# Nanobody substitutions at the surface of a gamma-glutamylcyclotransferase family protein

A helical phenylalanine was the most distinctive residue of the site studied on this target, a gamma-glutamylcyclotransferase family protein from Limnohabitans sp. Rim8. Glycine-containing loops and a charged C-terminal tail lay nearby. All structures and effects on binding described here were computed, and none was measured.

Target sequence: MNYYIFIYGTLLPGLGLHPHMLGGLWVADARCHAHLYDLGEYPGMTRSMPGDPSCVTGEVYTVDESHLHRLDELEGLVPGNDEASLYLRQRITLVNPGNLLSFEVWGYFYNGSLTGCPRIHSGDYKEYLSCKFSGLRE

Starting nanobody (VHH) sequence: QVQLVESGGGLVQAGDSLRLSCAASGRTSDIFIMGWFRQAPGKERERVASIIIENDDTDYADSVKGRFTISRDNAKRTLYLQMNTLKPEDTAVYYCAALTKYNKLYWGQGTQVTVSS

Predicted structure:
Amino acid sequence: MNYYIFIYGTLLPGLGLHPHMLGGLWVADARCHAHLYDLGEYPGMTRSMPGDPSCVTGEVYTVDESHLHRLDELEGLVPGNDEASLYLRQRITLVNPGNLLSFEVWGYFYNGSLTGCPRIHSGDYKEYLSCKFSGLRE
Amino acid sequence: QVQLVESGGGLVQAGDSLRLSCAASGRTSDIFIMGWFRQAPGKERERVASIIIENDDTDYADSVKGRFTISRDNAKRTLYLQMNTLKPEDTAVYYCAALTKYNKLYWGQGTQVTVSS
């Protein structure tokens, strides 16, 4: 059985965890209705209120069930224990879903404290990293 | 760990060309973006040029567009800055920088470029 999974952070091509997507099939560039935060070494998205225009930029892949379980472990999901999980895998709402409209698309939502974590207002993690680099003054 | 070492700085006359090199060592496969920055006396450090390693996408400060070219060699361990049509206002210490795929930043020690009129 194949699953549609939205990735938006370090799993993206060119970032540190992308090798964990090997064996998956790229489907589309996409945007998800959510907020994005800088958690240090990686980002996390959180649910937004209905009507919030904020979006997170990412990519949708198909993965098989065994691959999905490996991603769950990587993201710190503890089966049966949401409170202990670093990220929760939940259904997402795509902006302009196109061909994906009839499919369940899953994403990883950060489940920890956001205290002291900067908001990434653009919702685009790779762009955010590039902008931080370009703005360096030390 | 990534280590960056600049070379190629010196004293040149306005209109001359100069090529800076930045040798990268350590976990260089972790690098996401590299770039050149410069700091003139009494000024804040500013970005000169950058390159995204995945796709070689480049970006330049307006003040150097058309005159400077960022590139890297086939081994992907050395970053270059070709500086053509140099002006006295290009006088600065030039720094190489790298940001890793894990959001960690590394700087070189800098190399002095002095452009006389």

Residues were numbered sequentially along each chain, without an antibody numbering scheme. In the starting model, nanobody Ile33, Phe37, Ser50, Ala97, Leu99 and Leu105 surrounded target Phe133. CDR3 reached the target loops at Gly16 and Gly40, while framework Glu44 and Arg45 met the tail. Substitutions were made in the nanobody, and each mutant was compared with the baseline, meaning the best design up to that point.

## The CDR1 and CDR3 loops

For the K101R+Y102H mutant, the predicted strength of binding fell sharply. In CDR3, Lys101 had lain along target Gly14, Leu15 and Gly16, and Tyr102 had rested on Gly16 and hydrogen-bonded to its backbone. The mutant could not be placed reliably on the target. A broader cationic group or a smaller, more polar ring may have suited this loop poorly, but the two effects could not be separated.

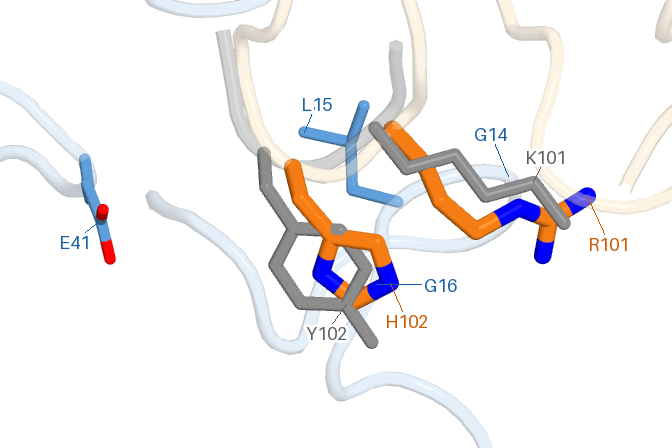
K101R+Y102H near target Gly14, Leu15, Gly16 and Glu41, with old side chains in gray, new ones in orange and target residues in blue. The close-ups each come from a single predicted structure, whose polar contacts are dashed; the text counts only contacts that most of the models share.

The modeled complex suggested that I33Y greatly loosened binding. Ile33 of CDR1 had leaned against target Phe133, whereas the tyrosine mutant had no dependable binding orientation. A long, rigid ring probably did not fit the space occupied by the compact aliphatic side chain.

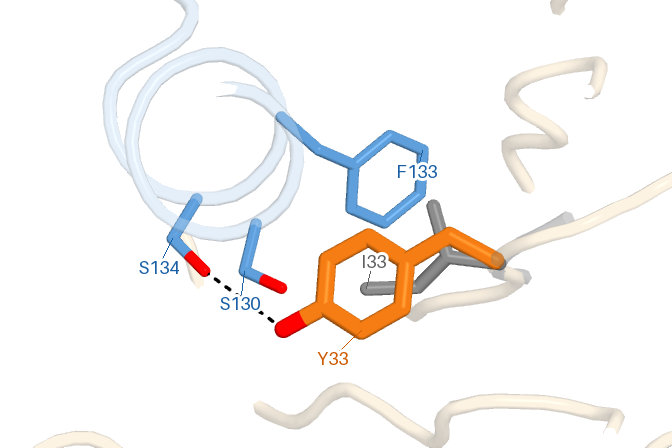
I33Y beside target Ser130, Phe133 and Ser134.

Following F32H, the nanobody was expected to bind less tightly. Phe32 of CDR1 had touched target Leu15, Lys126 and Leu129. The mutant docked differently, with His32 lying against target Arg47 and hydrogen-bonding to its backbone. The polar imidazole may have been a poor partner for the two leucines at the original site.

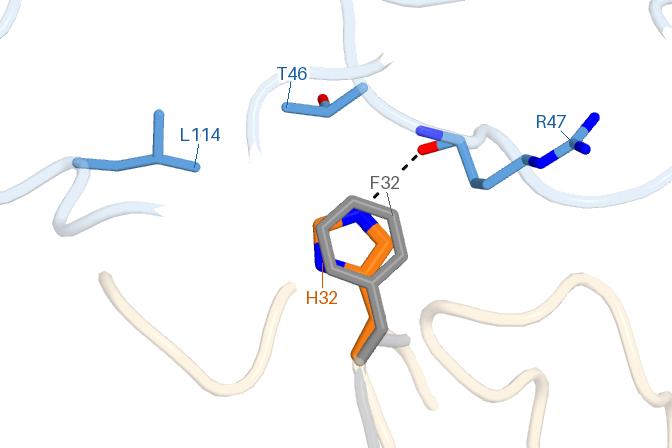
F32H with target Thr46, Arg47 and Leu114, shown with the two nanobodies superimposed.

For the Y102R mutant, computed binding weakened greatly. The substitution removed the CDR3 ring that had covered target Gly16 and bonded to its backbone, and no credible complex emerged. Glycine leaves the main chain accessible to a flat ring, which a flexible, charged arginine may have replaced poorly.

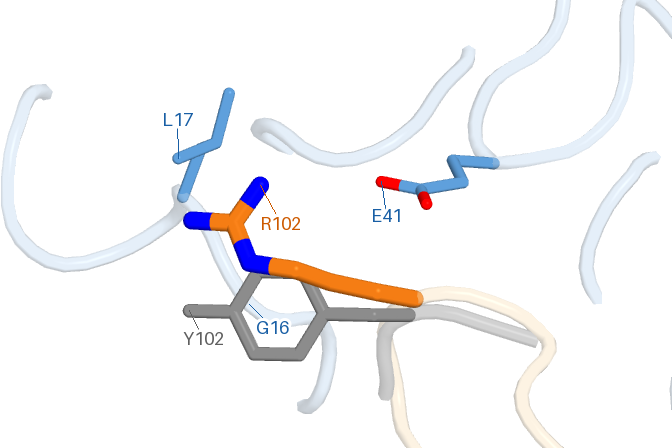
Y102R near target Gly16, Leu17 and Glu41.

## The surroundings of target Phe133

Modeling suggested that M34F left binding essentially unchanged. Both methionine and phenylalanine at this CDR1 position only grazed target Phe133, so the position appeared to contribute little directly. Framework Trp107 gained a contact with target Glu138 without evident benefit, and the starting design remained the baseline.

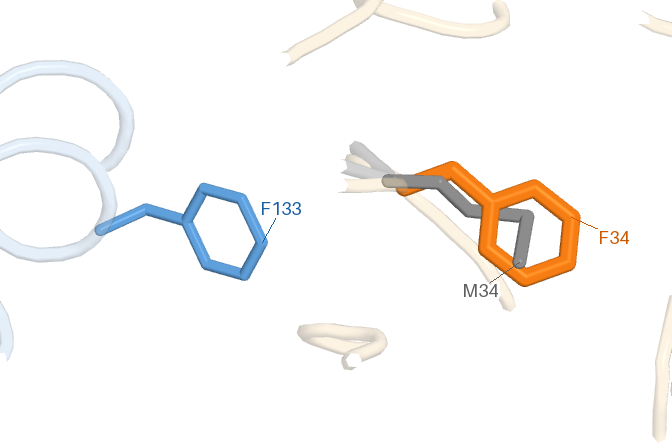
M34F near target Phe133.

With G35R, the nanobody was predicted to bind far less tightly. Gly35, at the end of CDR1, had made only marginal contact with target Phe133, and the mutant yielded no reliable complex. The absence of a side chain probably left room for the target ring, which arginine would have crowded while bringing charge into a nonpolar region.

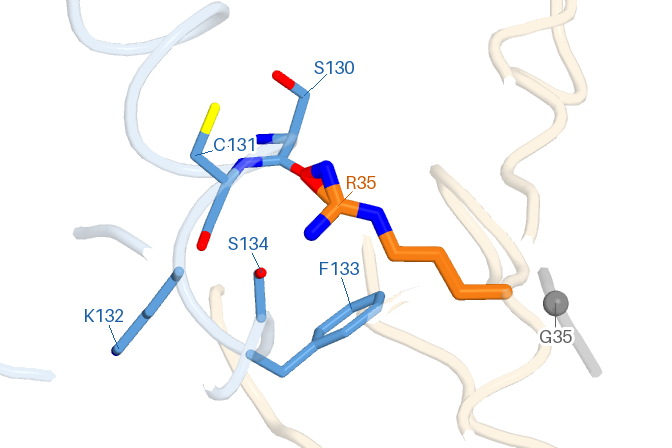
G35R alongside target Ser130, Cys131, Lys132, Phe133 and Ser134.

For the L105W mutant, the predicted strength of binding dropped steeply. Leu105 of CDR3 had contacted target Phe133 and Leu136, but with tryptophan the placement of the nanobody became uncertain. The indole, although hydrophobic, was probably too large for this space.

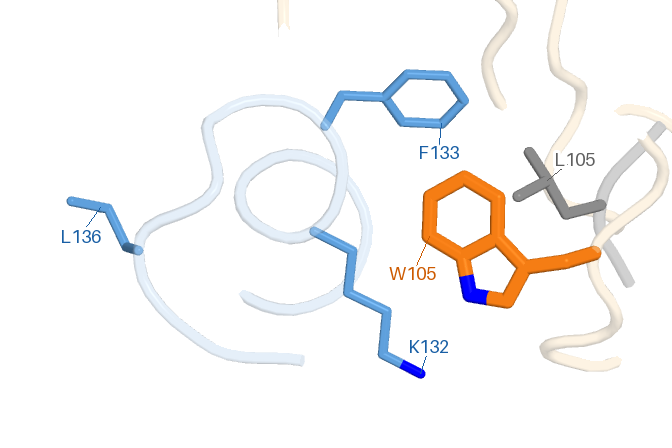
L105W beside target Lys132, Phe133 and Leu136.

## The rim of the site

The modeled complex suggested that F32Y tightened binding. Tyr32 in CDR1 kept the contacts with target Leu15 and Leu129 and exchanged Lys126 for Gly14. Elsewhere, nanobody Asn103 gained a hydrogen bond to target Lys132, while nanobody Arg45 lost its packing against Arg137 and its bond to the Glu138 backbone. Unlike histidine, tyrosine preserved the six-membered ring, which may have suited the leucines. No hydrogen bond was seen for the added hydroxyl, so the source of the gain was uncertain. This mutant became the baseline.

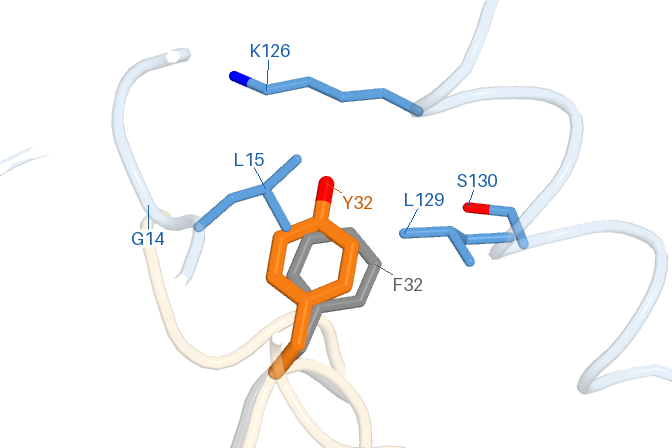
F32Y among target Gly14, Leu15, Lys126, Leu129 and Ser130.

Following Y102F+K104R, the nanobody was expected to bind more tightly. In CDR3, Phe102 gave up the tyrosine's hydrogen bond to target Gly16 but stayed against that residue and also reached Leu17. Lys104 had lacked a persistent partner, whereas Arg104 formed a salt bridge with target Glu41. Nanobody Lys101 also gained a main-chain hydrogen bond with Gly16, and nanobody Arg45 again touched target Arg137. Nonpolar packing and charge pairing could each have helped, and neither substitution was tested alone. Both were carried forward.

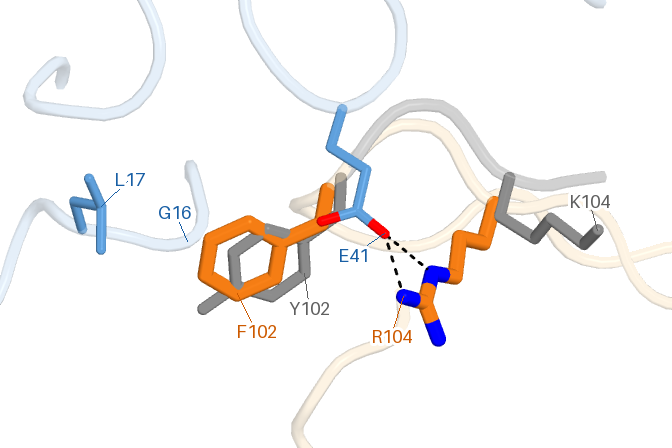
Y102F+K104R near target Gly16, Leu17 and Glu41.

For the I53P mutant, predicted binding persisted at about the baseline level. Neither residue at this CDR2 position made lasting contact with the target. The neighboring Glu54 lost its contact with target Gly14 and its salt bridge to Lys126, perhaps because proline constrained the loop. Those interactions therefore appeared dispensable, and the substitution was not retained.

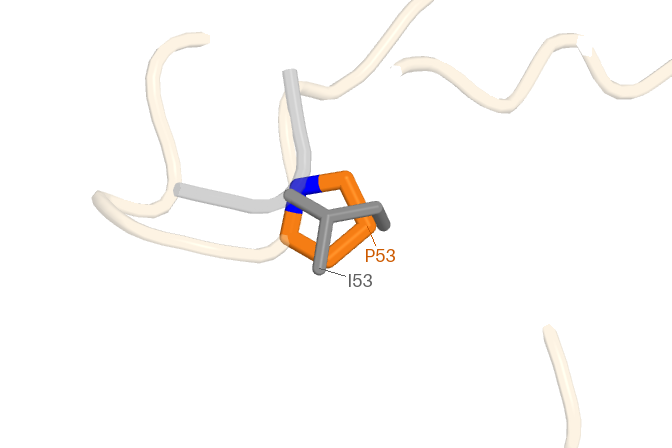
I53P, with no target residue close enough to be drawn.

Modeling indicated that L105V strengthened binding. The shorter CDR3 side chain kept its contact with target Leu136 and no longer reached Phe133. At the same time, nanobody Asn103 gained a hydrogen bond to target Asp38, and Trp107 came to rest against target Glu138. Together with the tryptophan result, this suggested that less bulk at position 105 let nearby residues settle more favorably. The baseline now carried F32Y+Y102F+K104R+L105V.

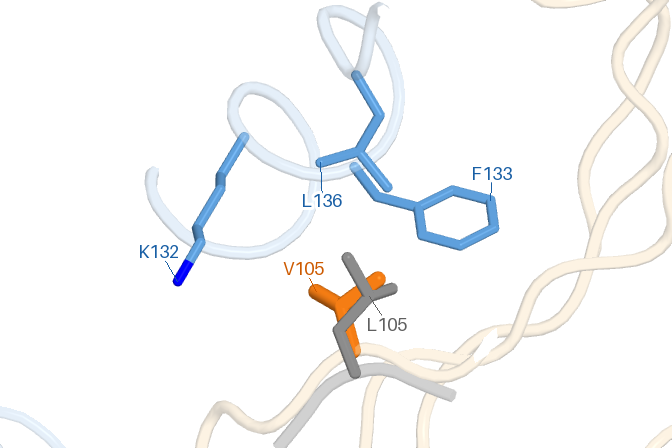
L105V beside target Lys132, Phe133 and Leu136.

After F102I, the nanobody was predicted to bind less tightly. Phe102 in CDR3 had covered target Gly16 and Leu17, whereas Ile102 touched Glu41 instead. Nanobody Leu99 also lost target Leu129, and Asn103 lost its bond to target Asp38. Hydrophobicity alone seemed insufficient here, and the variants at this position were consistent with a preference for a six-membered aromatic ring.

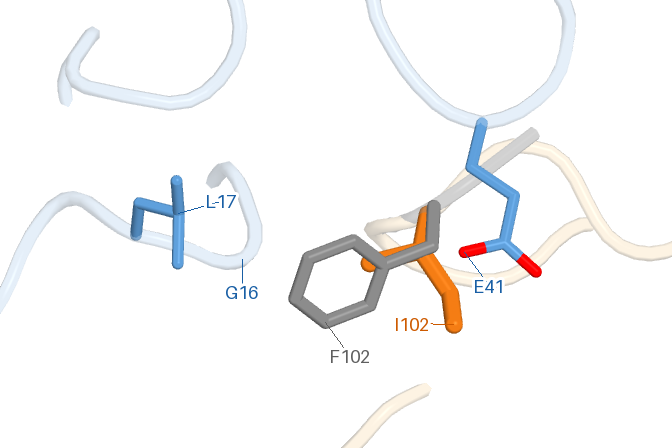
F102I near target Gly16, Leu17 and Glu41.

## The target helix and adjoining loops

For the G35L+S50M mutant, computed binding declined sharply. Gly35 of CDR1 had skimmed target Phe133 and Ser50 of CDR2 had lain against it, but the mutant had no well-defined position on the target. Enlarging both probably filled the space needed by that ring. This agreed with G35R, although neither substitution could be blamed individually.

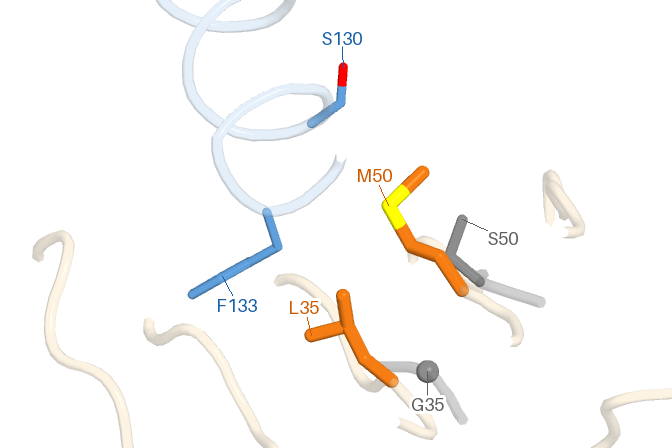
G35L+S50M near target Ser130 and Phe133.

The modeled complex suggested that N103T loosened binding. Asn103 of CDR3 had hydrogen-bonded to target Asp38, Lys132 and the Gly40 backbone, and had touched Glu41 and Leu129. Thr103 kept only the bond to Gly40. An amide can donate to a carboxylate while accepting from a lysine, and the shorter threonine probably could not span these partners.

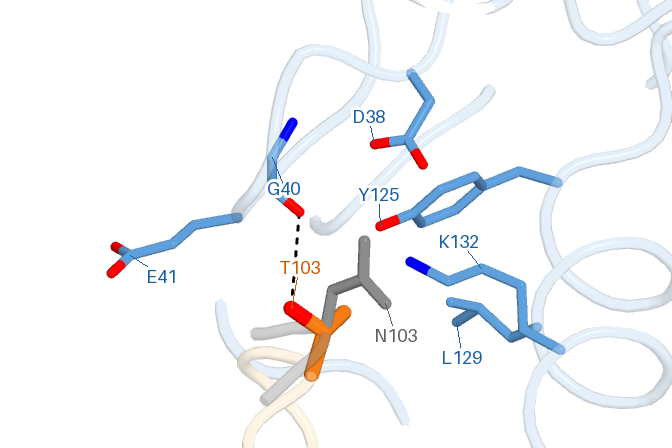
N103T among target Asp38, Gly40, Glu41, Tyr125, Leu129 and Lys132.

Following L99F, the nanobody was expected to bind much less tightly. Leu99 of CDR3 had fitted against target Leu129 and Phe133, and no trustworthy arrangement was obtained for the mutant. As with other enlargements around Phe133, the likely cause was crowding, here by a wider and more rigid side chain.

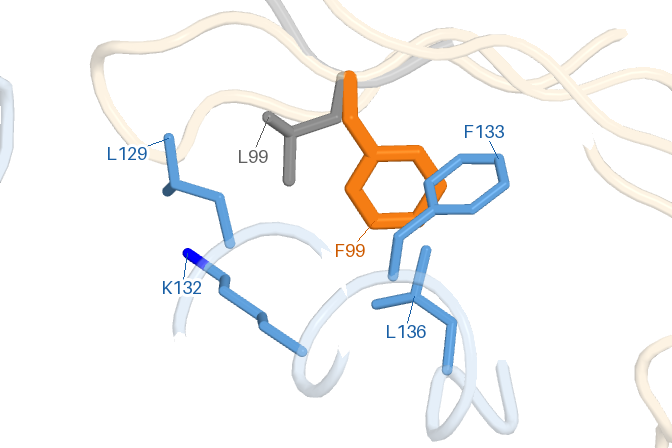
L99F near target Leu129, Lys132, Phe133 and Leu136, with the mutant superimposed on the baseline complex.

For the K101Y mutant, the predicted strength of binding diminished greatly. Tyr101 in CDR3 still touched target Leu15 and Gly16, but lacked the lysine's contact with Gly14 and the main-chain hydrogen bond to Gly16. Nanobody Tyr32, Phe102 and Arg45 also lost contacts with target Gly14, Gly16 and Glu138, respectively. A slender side chain may have been needed for close approach to this loop, which would also fit the result for K101R+Y102H.

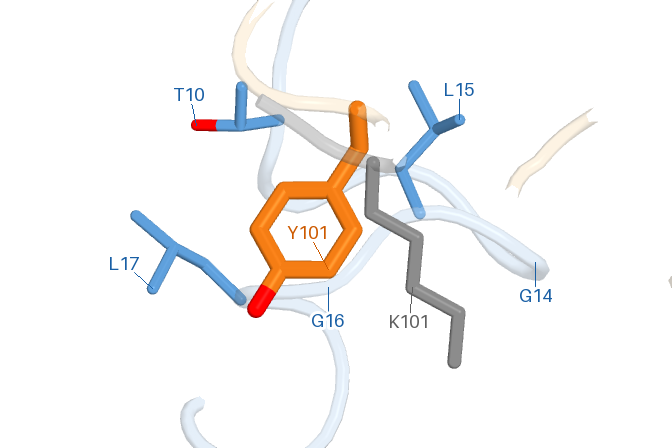
K101Y beside target Thr10, Gly14, Leu15, Gly16 and Leu17.

Modeling suggested that E54D did not appreciably change binding. The shorter acid in CDR2 kept the contact with target Gly14 but lost the salt bridge to Lys126, and nanobody Arg45 no longer rested on target Glu138. As with I53P, the Lys126 pairing seemed to add little, possibly because it was exposed to solvent. The baseline kept Glu54.

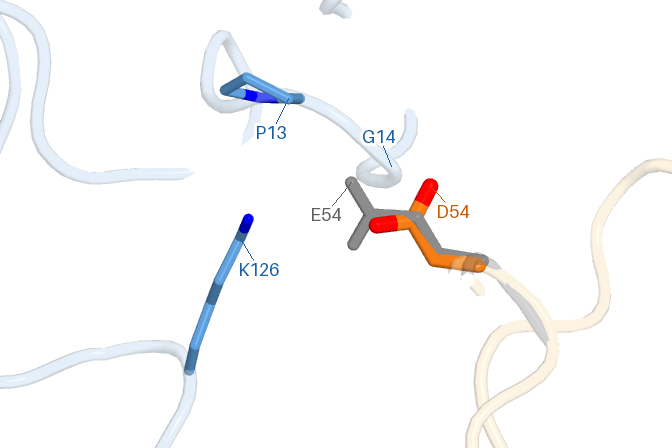
E54D near target Pro13, Gly14 and Lys126.

With I33Y introduced into the current baseline, the nanobody was predicted to bind far less tightly. Ile33 of CDR1 had contacted target Ser130 and Phe133. The mutant adopted another orientation, in which Tyr33 lay against target His35 and Met49 and hydrogen-bonded to Asp52. The similar outcome in both backgrounds supported the inference that tyrosine did not fit beside Phe133.

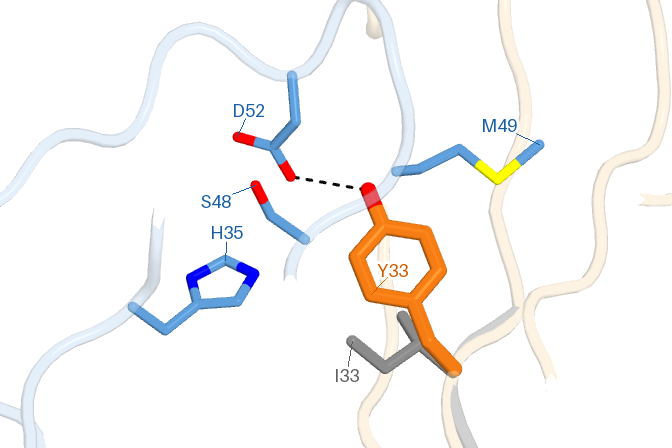
I33Y with target His35, Ser48, Met49 and Asp52, shown with the two nanobodies superimposed.

## The complete interface

The best design overall carried F32Y+Y102F+K104R+L105V. It was predicted to bind far more tightly than the starting nanobody, and its interface was modeled with confidence.

Final sequence: QVQLVESGGGLVQAGDSLRLSCAASGRTSDIYIMGWFRQAPGKERERVASIIIENDDTDYADSVKGRFTISRDNAKRTLYLQMNTLKPEDTAVYYCAALTKFNRVYWGQGTQVTVSS

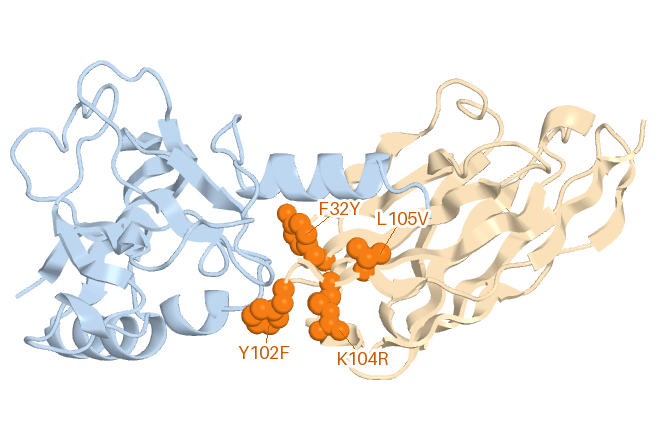
The final complex, with the target in pale blue, the nanobody in pale orange and side chains that differ from the starting design as orange spheres.

## What the target wants from a binder

The predictions favored a closely fitted, largely nonpolar cradle for target Phe133, formed by nanobody Ile33, Phe37, Ser50, Ala97 and Leu99, with Gly35 leaving space. Beside it, valine was preferred at position 105, against target Leu136. Framework Trp107, Glu44 and Arg45 met the tail from Leu136 to Glu138, although these positions were not varied.

Along the target loop from Gly14 to Leu17, the models favored tyrosine at nanobody position 32, a slender lysine at 101 and a six-membered aromatic ring at 102. Polar interactions were best placed near target Asp38, Glu41 and Lys132. There the amide of nanobody Asn103 bridged donor and acceptor groups, and Arg104 paired with Glu41, though its benefit was seen only together with Phe102.

Nanobody positions 34, 53 and 54 tolerated the substitutions tried, and the salt bridge to target Lys126 appeared optional. The predictions disfavored histidine at 32, tyrosine at 101, arginine or isoleucine at 102 and threonine at 103. Most consistently, they argued against added bulk around target Phe133, whether at position 33, 35, 99 or 105.